# Mutating an antibody Fv against a molybdopterin synthase sulfur carrier subunit

The starting design is an antibody Fv modelled against the molybdopterin synthase sulfur carrier subunit of Desulfosporosinus sp. Its heavy chain lies mainly across the target's strands, and its light chain meets the C-terminal tail.

Target sequence: MIKVKIQLYAWLEKFTPAGEKIFEIELQLDSTVLDLIAKLNLPAEKVTLIIINGTQQKKKAILRDGDEVKLFPLIAGG

Starting design: VH: QVQLVQSGAEVKKPGSSVKVSCKASGYLSSTDPINWVRQAPGQGLEWMGWIIIDDGVPYYNPKFKGRVTITADKSTSTAYMELSSLRSEDTAVYYCARSDESLRLDYWGQGTTVTVSS VL: DIVMTQSPDSLAVSLGERATINCRSSQSLLYSDGENILEWYQQKPGQPPKLLIYKASNRFSGVPDRFSGSGSGTDFTLTISSLQAEDVAVYYCFHGDWSSMTFGGGTKVEIK

Computed backbone of the complex, before any changes:
Amino acid sequence: MIKVKIQLYAWLEKFTPAGEKIFEIELQLDSTVLDLIAKLNLPAEKVTLIIINGTQQKKKAILRDGDEVKLFPLIAGG
Amino acid sequence: QVQLVQSGAEVKKPGSSVKVSCKASGYLSSTDPINWVRQAPGQGLEWMGWIIIDDGVPYYNPKFKGRVTITADKSTSTAYMELSSLRSEDTAVYYCARSDESLRLDYWGQGTTVTVSS
Amino acid sequence: DIVMTQSPDSLAVSLGERATINCRSSQSLLYSDGENILEWYQQKPGQPPKLLIYKASNRFSGVPDRFSGSGSGTDFTLTISSLQAEDVAVYYCFHGDWSSMTFGGGTKVEIK
């Protein structure tokens, strides 16, 4: 299991636990960003920018324990 | 209402660096980016990058990556753009502009003229 | 990267006449929800740009009715139905998403 820190931006913010800005989630070892999006019940096609530890990444990127993940939606489609 | 106030005009020599500030006052959401946009004399607008002041992590236009550094100071609500290894082609007006939640550029700074000449 | 191409580069129009400005993007700006993420900005001499049109066709607050936007996908048009003296400016199309922010080259509108 790995733990990652998540921040959701723009209209994705409504999927954040109440009273939090950054939250943690547990994933299986070798989980991808796409797996994270699915676990969060987010529409994968509506996530357009992924920043992991300050660097842009693709949905196929493999997550590591302690990663800080920022997800930004398509501007339209909120 | 948001107001963006930029630092004053600068005259620089080739090879030096310039750092322009953009202070935001009024309401700025913690997720609203501040963009940097430049305009050379008689030329169009060119987007350089953005930063969200609250988290301090910039996103760059690849054209400028390696020469531009965008930073922020959350305590003063100020964004900074530093351009290094200046050339005469970098002579331009540099604007900061706020993106709202729809990434519309609705508030602009007054512009900062940077002149690079020997 | 998305490339935004405007035409013409400049346009001279008589007062009260119609001005038409075109913008073409290298990729579709039509999103799956049916929205086109394209904006038009006006920049008058010596001023920063101002937002005119968002989502291809919606006028921003305070923008006169003579300004209208149309188009979808890769081809977009800004129309000034009856040019006024105060409309002398450079007009830019713009695409803004978190990972892609790009201006067109601009179209200068002058009075003939």

Residues are numbered sequentially along each chain, not by an antibody scheme. In CDR-H2, heavy-chain Trp50, Ile52 and Tyr59 cover a hydrophobic patch formed by target Tyr9, Leu49 and Phe72, while heavy-chain Asp54 and Asp55 pair with target Lys21 and Lys70. Light-chain Trp98 shares that patch. Heavy-chain Leu103 and light-chain Tyr31 and Ile37 rest against the target's tail, from Leu74 to Ala76.

All structures and outcomes here are computed, and none has been confirmed by experiment.

## Light-chain Asp97Ser

For the light-chain Asp97Ser variant, we'd expect binding on par with the starting design's. In CDR-L3, the aspartate only grazes target Thr48 and Pro73 to Ile75, and serine just brushes Ile75. There seems to be little to lose at this stage, and the starting design remains the running best.

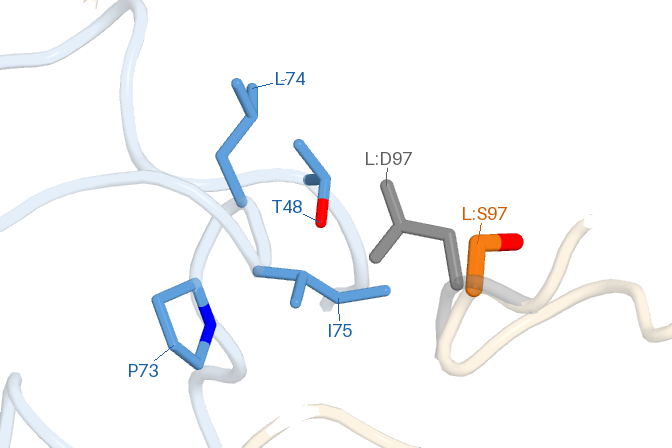
Light-chain Asp97Ser, with the old side chain in gray, the new one in orange, and target Thr48, Pro73, Leu74 and Ile75 in blue. Throughout, dashed lines are the polar contacts of just the one model drawn; the description keeps to bonds found in a majority of the models.

## Heavy-chain Leu103Glu

The mutation is heavy-chain Leu103Glu, and the prediction is greatly weakened binding relative to the running best. This CDR-H3 leucine sits against target Ile75, whereas the glutamate variant cannot be placed reliably. A negative charge beside a hydrophobic side chain is a plausible cause, and leucine stays.

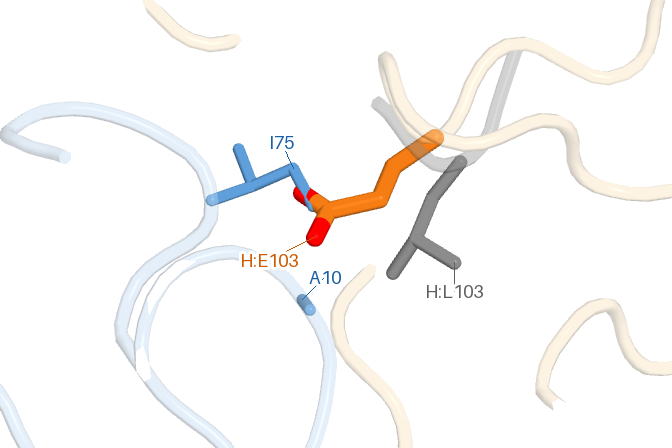
Heavy-chain Leu103Glu, laid onto the earlier design's pose, with target Ala10 and Ile75.

## Heavy-chain Thr31Ile/light-chain Tyr31Leu

Compared with the running best, heavy-chain Thr31Ile/light-chain Tyr31Leu produces looser predicted binding. In CDR-H1, isoleucine meets target Tyr9 as threonine does. In CDR-L1, leucine keeps the tyrosine's contact with target Ala76 but loses Leu74, and light-chain Trp98 leaves target Pro73. Thinner coverage of the tail may be responsible, though neither mutation is tested alone. Both are dropped.

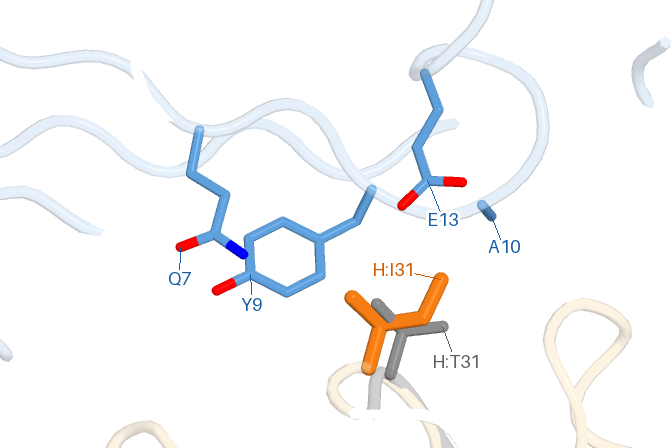
Heavy-chain Thr31Ile with target Gln7, Tyr9, Ala10 and Glu13.

## Heavy-chain Tyr59Thr

For heavy-chain Tyr59Thr, we'd expect weaker binding than the running best's. The CDR-H2 tyrosine lies against target Leu49 and Gln56 and hydrogen-bonds to the latter. Threonine appears too short for either job and only skims target Ile51. Heavy-chain Glu101 gains contact with target Ala10 but also nears the like-charged Glu13. Tyrosine is retained.

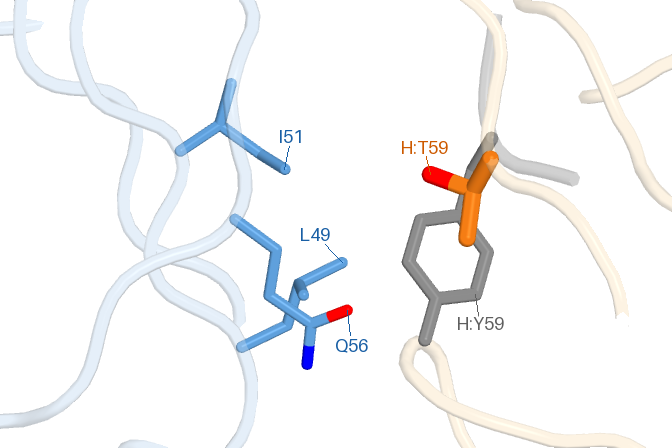
Heavy-chain Tyr59Thr with target Leu49, Ile51 and Gln56.

## Heavy-chain Asp55Glu/Leu103Arg

With heavy-chain Asp55Glu/Leu103Arg, the computed call is weakened binding. In the running best, Asp55 hydrogen-bonds to target Tyr9 and forms a salt bridge with Lys70, while heavy-chain Leu103 covers target Ile75. The variant has no trustworthy pose, so contacts cannot show whether the longer acid or the new positive charge matters more. Neither is kept.

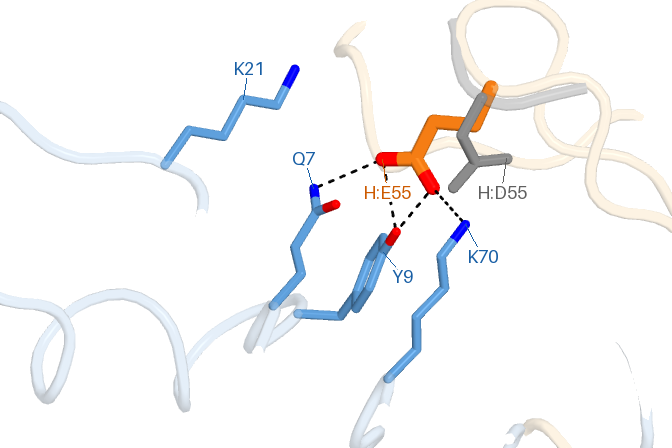
Heavy-chain Asp55Glu with target Gln7, Tyr9, Lys21 and Lys70.

## Light-chain Gly96Leu

Light-chain Gly96Leu gives looser modelled binding than the running best. With either residue, this CDR-L3 position hardly reaches target Ile75, so the contacts do not explain the result. Glycine may permit a loop shape that leucine disturbs, and it stays.

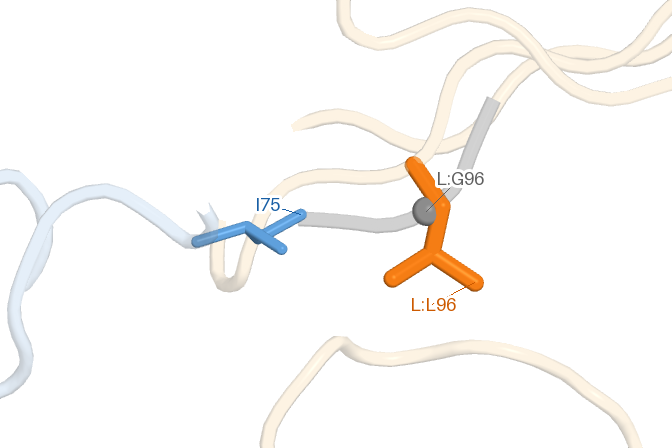
Light-chain Gly96Leu with target Ile75.

## Heavy-chain Thr31Ser/light-chain Ser32Asp

For heavy-chain Thr31Ser/light-chain Ser32Asp, we'd expect stronger binding than the running best's. In CDR-L1, aspartate turns a marginal contact with target Lys46 into a salt bridge. Light-chain Asp97 also settles against target Ile75 and hydrogen-bonds to its backbone. In CDR-H1, serine gives up threonine's packing against target Tyr9, only brushing it and Glu13.

The new charge pair is a tempting explanation, but the two mutations arrive together and cannot be credited separately. Both carry forward.

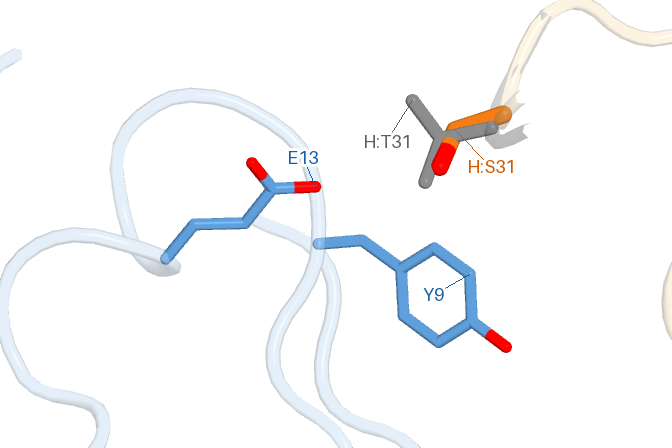
Heavy-chain Thr31Ser with target Tyr9 and Glu13.

## Light-chain Ile37Tyr

The mutation is light-chain Ile37Tyr, and predicted binding improves. In the running best, this CDR-L1 isoleucine contacts target Ile75, while tyrosine spans both Ile75 and Ala76. The broad ring probably covers this nonpolar stretch of the tail more fully. This variant becomes the running best.

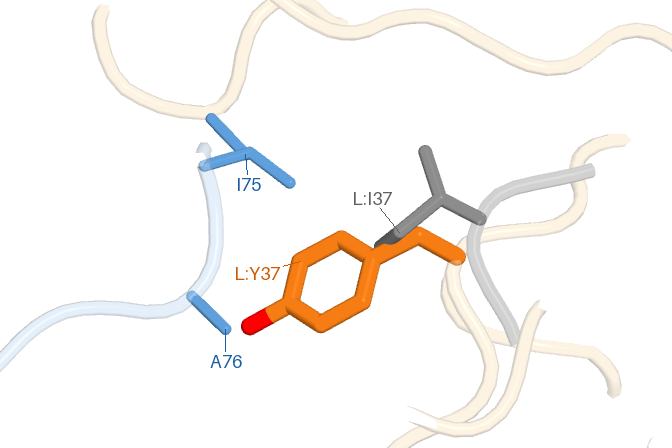
Light-chain Ile37Tyr with target Ile75 and Ala76.

## Heavy-chain Asp54Ser

Compared with the running best, heavy-chain Asp54Ser produces roughly equivalent predicted binding. Serine loses the CDR-H2 salt bridge to target Lys21 and finds no lasting partner. A hydrogen bond that heavy-chain Ser31 now makes to target Glu13 also disappears. Salt bridges can contribute little when water competes for the charges, which may apply here. Aspartate stays.

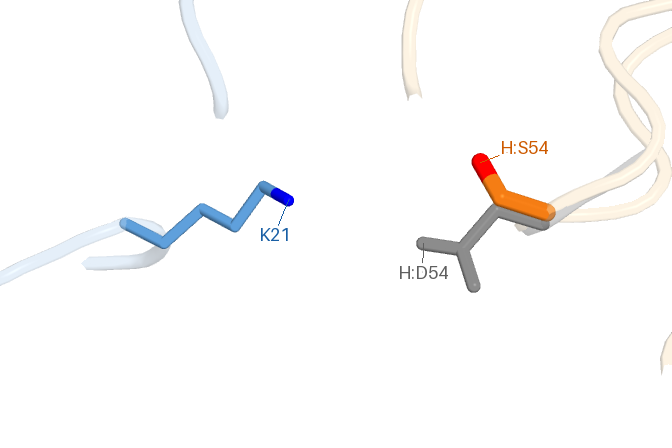
Heavy-chain Asp54Ser with target Lys21.

## Heavy-chain Pro58Lys

For heavy-chain Pro58Lys, we'd expect stronger binding than the running best's. Proline has no consistent target contact and lysine merely grazes target Ile51, so the effect is probably indirect. Next door, heavy-chain Val57 gains packing against target Tyr9 and Phe72, while heavy-chain Ile52 releases Phe72. Replacing the rigid proline may let CDR-H2 settle differently on the strands. Lysine carries forward.

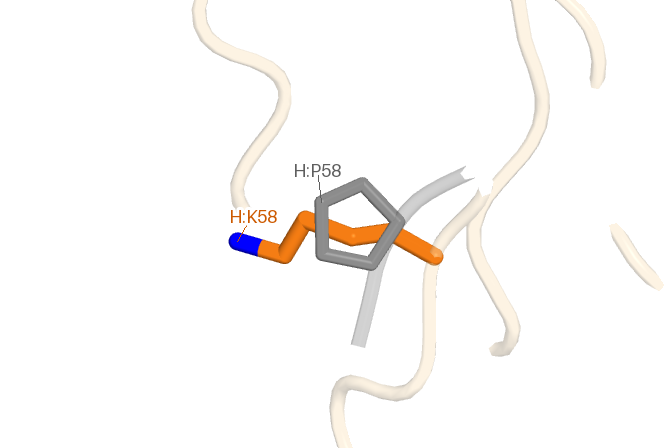
Heavy-chain Pro58Lys, with no target residue close enough to be drawn.

## Light-chain Asp32His

With light-chain Asp32His, computed binding is essentially unchanged from the running best. Histidine trades the salt bridge to target Lys46 for packing against Lys46 and Ala76 and a hydrogen bond to the Gly77 backbone. Light-chain Asp97 loses its hold on the tail, while heavy-chain Asp55 reaches target Gln7 and light-chain Trp98 reaches target Leu49. Gains and losses appear to cancel, and aspartate is kept.

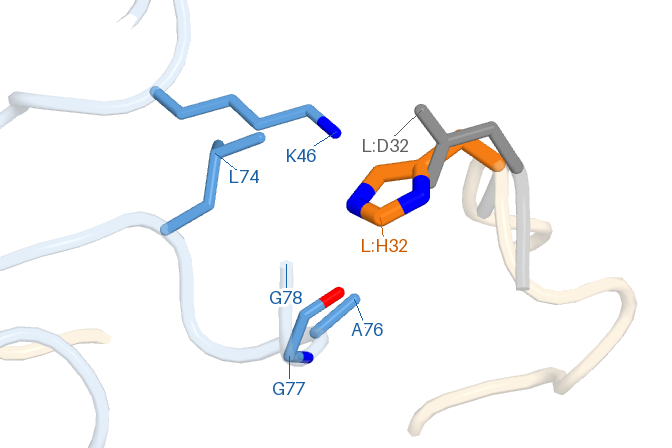
Light-chain Asp32His with target Lys46, Leu74, Ala76, Gly77 and Gly78.

## Light-chain Tyr31His

Light-chain Tyr31His yields modelled binding comparable to the running best's. Histidine keeps the contacts with target Leu74 and Ala76 but not Ile75, and light-chain Ser99 slips off target Leu49. A smaller aromatic ring seems sufficient here, but it brings no gain, so tyrosine stays.

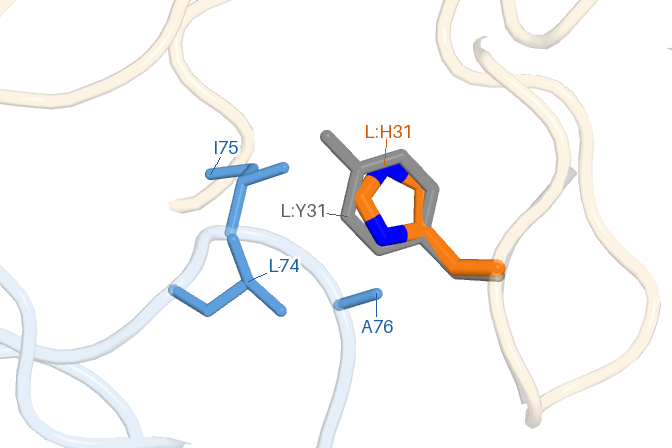
Light-chain Tyr31His with target Leu74, Ile75 and Ala76.

## Heavy-chain Val57Phe

For heavy-chain Val57Phe, we'd expect weaker binding than the running best's. Valine fits against target Tyr9, Lys70 and Phe72, and phenylalanine exchanges Tyr9 for Ile51. Across the interface, light-chain Trp98 gains target Leu49, but light-chain Asp97 loses its packing and hydrogen bond to the tail. The bulkier ring may shift how the Fv sits, and valine is retained.

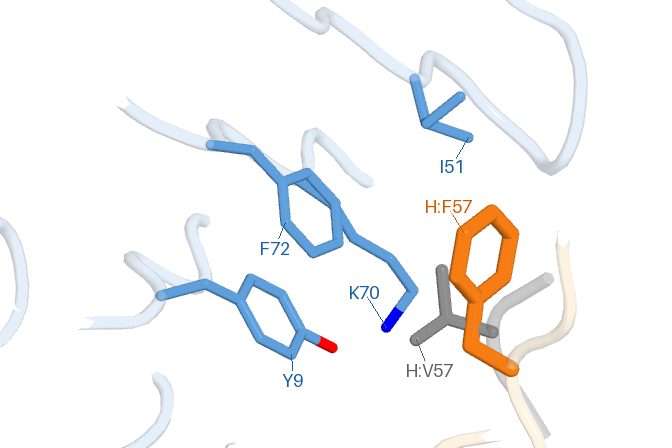
Heavy-chain Val57Phe with target Tyr9, Ile51, Lys70 and Phe72.

## Heavy-chain Glu101Tyr/light-chain Tyr37Leu

The mutations are heavy-chain Glu101Tyr/light-chain Tyr37Leu, and the prediction is weakened binding relative to the running best. In CDR-H3, glutamate only skims target Ile75, whereas tyrosine rests on target Ala10. The light-chain leucine still meets target Ile75 and Ala76.

Around it, light-chain Tyr31 loses target Ile75, and light-chain Asp97 loses target Leu74 and its backbone hydrogen bond. New contacts from light-chain Asp33 and Trp98 apparently fail to compensate. Either mutation could be responsible, and both are dropped.

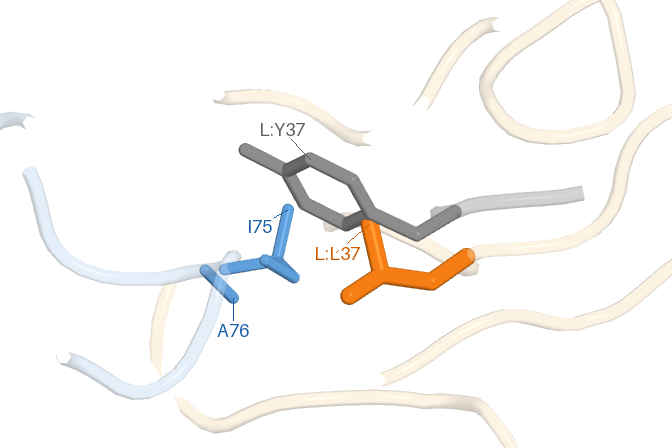
Light-chain Tyr37Leu with target Ile75 and Ala76.

## Heavy-chain Trp50Val

Compared with the running best, heavy-chain Trp50Val produces far looser predicted binding. The CDR-H2 tryptophan bridges target Leu49 and Phe72, and with valine no reliable pose emerges. So small a side chain probably leaves a gap over the hydrophobic patch. Tryptophan stays.

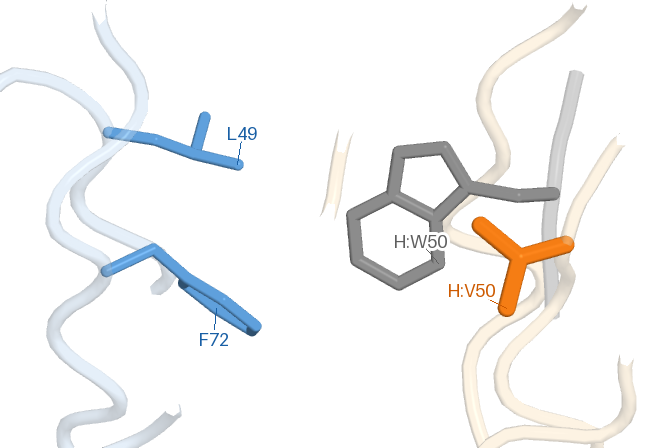
Heavy-chain Trp50Val with target Leu49 and Phe72.

## Heavy-chain Leu103Arg/light-chain Tyr31Asp

For heavy-chain Leu103Arg/light-chain Tyr31Asp, we'd expect weaker binding than the running best's. Arginine still lies against target Ile75. Aspartate contacts target Ala76 and hydrogen-bonds to its backbone, but gives up the tyrosine's packing against Leu74 and Ile75. Light-chain Asp97 also loses its hydrogen bond to the tail. Both mutations put charge beside nonpolar residues, a likely cost that cannot be divided between them. Neither is kept.

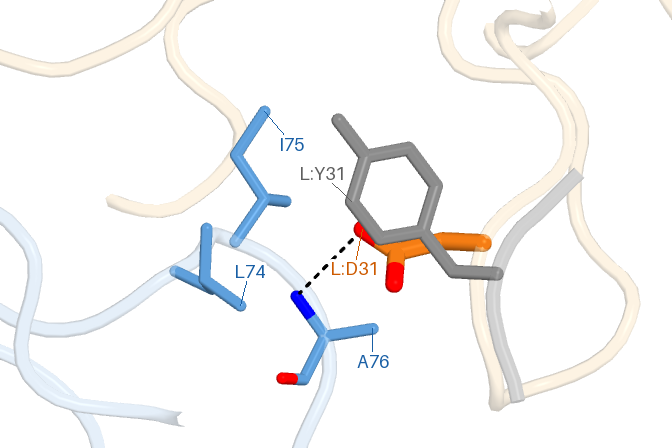
Light-chain Tyr31Asp with target Leu74, Ile75 and Ala76.

## The final design

The overall best combines heavy-chain Thr31Ser/Pro58Lys with light-chain Ser32Asp/Ile37Tyr. It is predicted to bind far better than the starting design, and its interface is modelled with confidence.

Final design: VH: QVQLVQSGAEVKKPGSSVKVSCKASGYLSSSDPINWVRQAPGQGLEWMGWIIIDDGVKYYNPKFKGRVTITADKSTSTAYMELSSLRSEDTAVYYCARSDESLRLDYWGQGTTVTVSS VL: DIVMTQSPDSLAVSLGERATINCRSSQSLLYDDGENYLEWYQQKPGQPPKLLIYKASNRFSGVPDRFSGSGSGTDFTLTISSLQAEDVAVYYCFHGDWSSMTFGGGTKVEIK

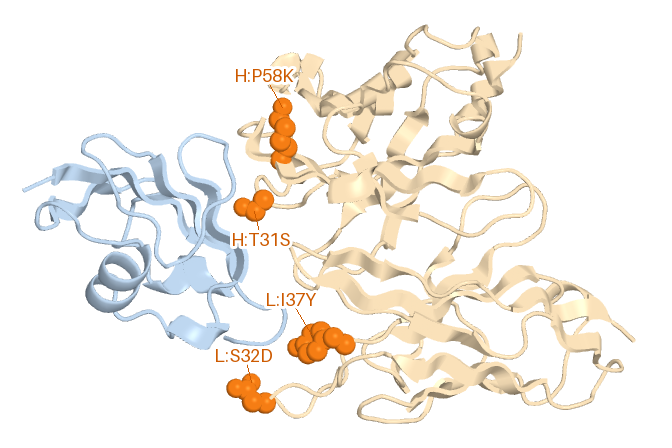
The final complex, with the target in pale blue, the binder in pale orange and the side chains that differ from the start as orange spheres.

## What this target wants from a binder

Over target Tyr9, Leu49 and Phe72, the predictions favor large aromatics at heavy-chain positions 50 and 59, with a compact valine at 57. They prefer lysine to proline at heavy-chain 58, probably through its effect on the loop.

Along target Leu74 to Ala76, they favor leucine at heavy-chain 103, tyrosine at light-chain 37 and a ring, either tyrosine or histidine, at light-chain 31. Near target Lys46, aspartate and histidine serve about equally at light-chain 32, in designs that also carry heavy-chain Ser31. The salt bridge from heavy-chain Asp54 appears dispensable, while that from Asp55 is never tested alone.

The predictions argue most strongly against shrinking heavy-chain Trp50 to valine or putting glutamate at heavy-chain 103. They also disfavor shortening heavy-chain Tyr59, adding bulk at heavy-chain 57 or light-chain 96, and replacing heavy-chain Leu103 and light-chain Tyr31 together with charged residues.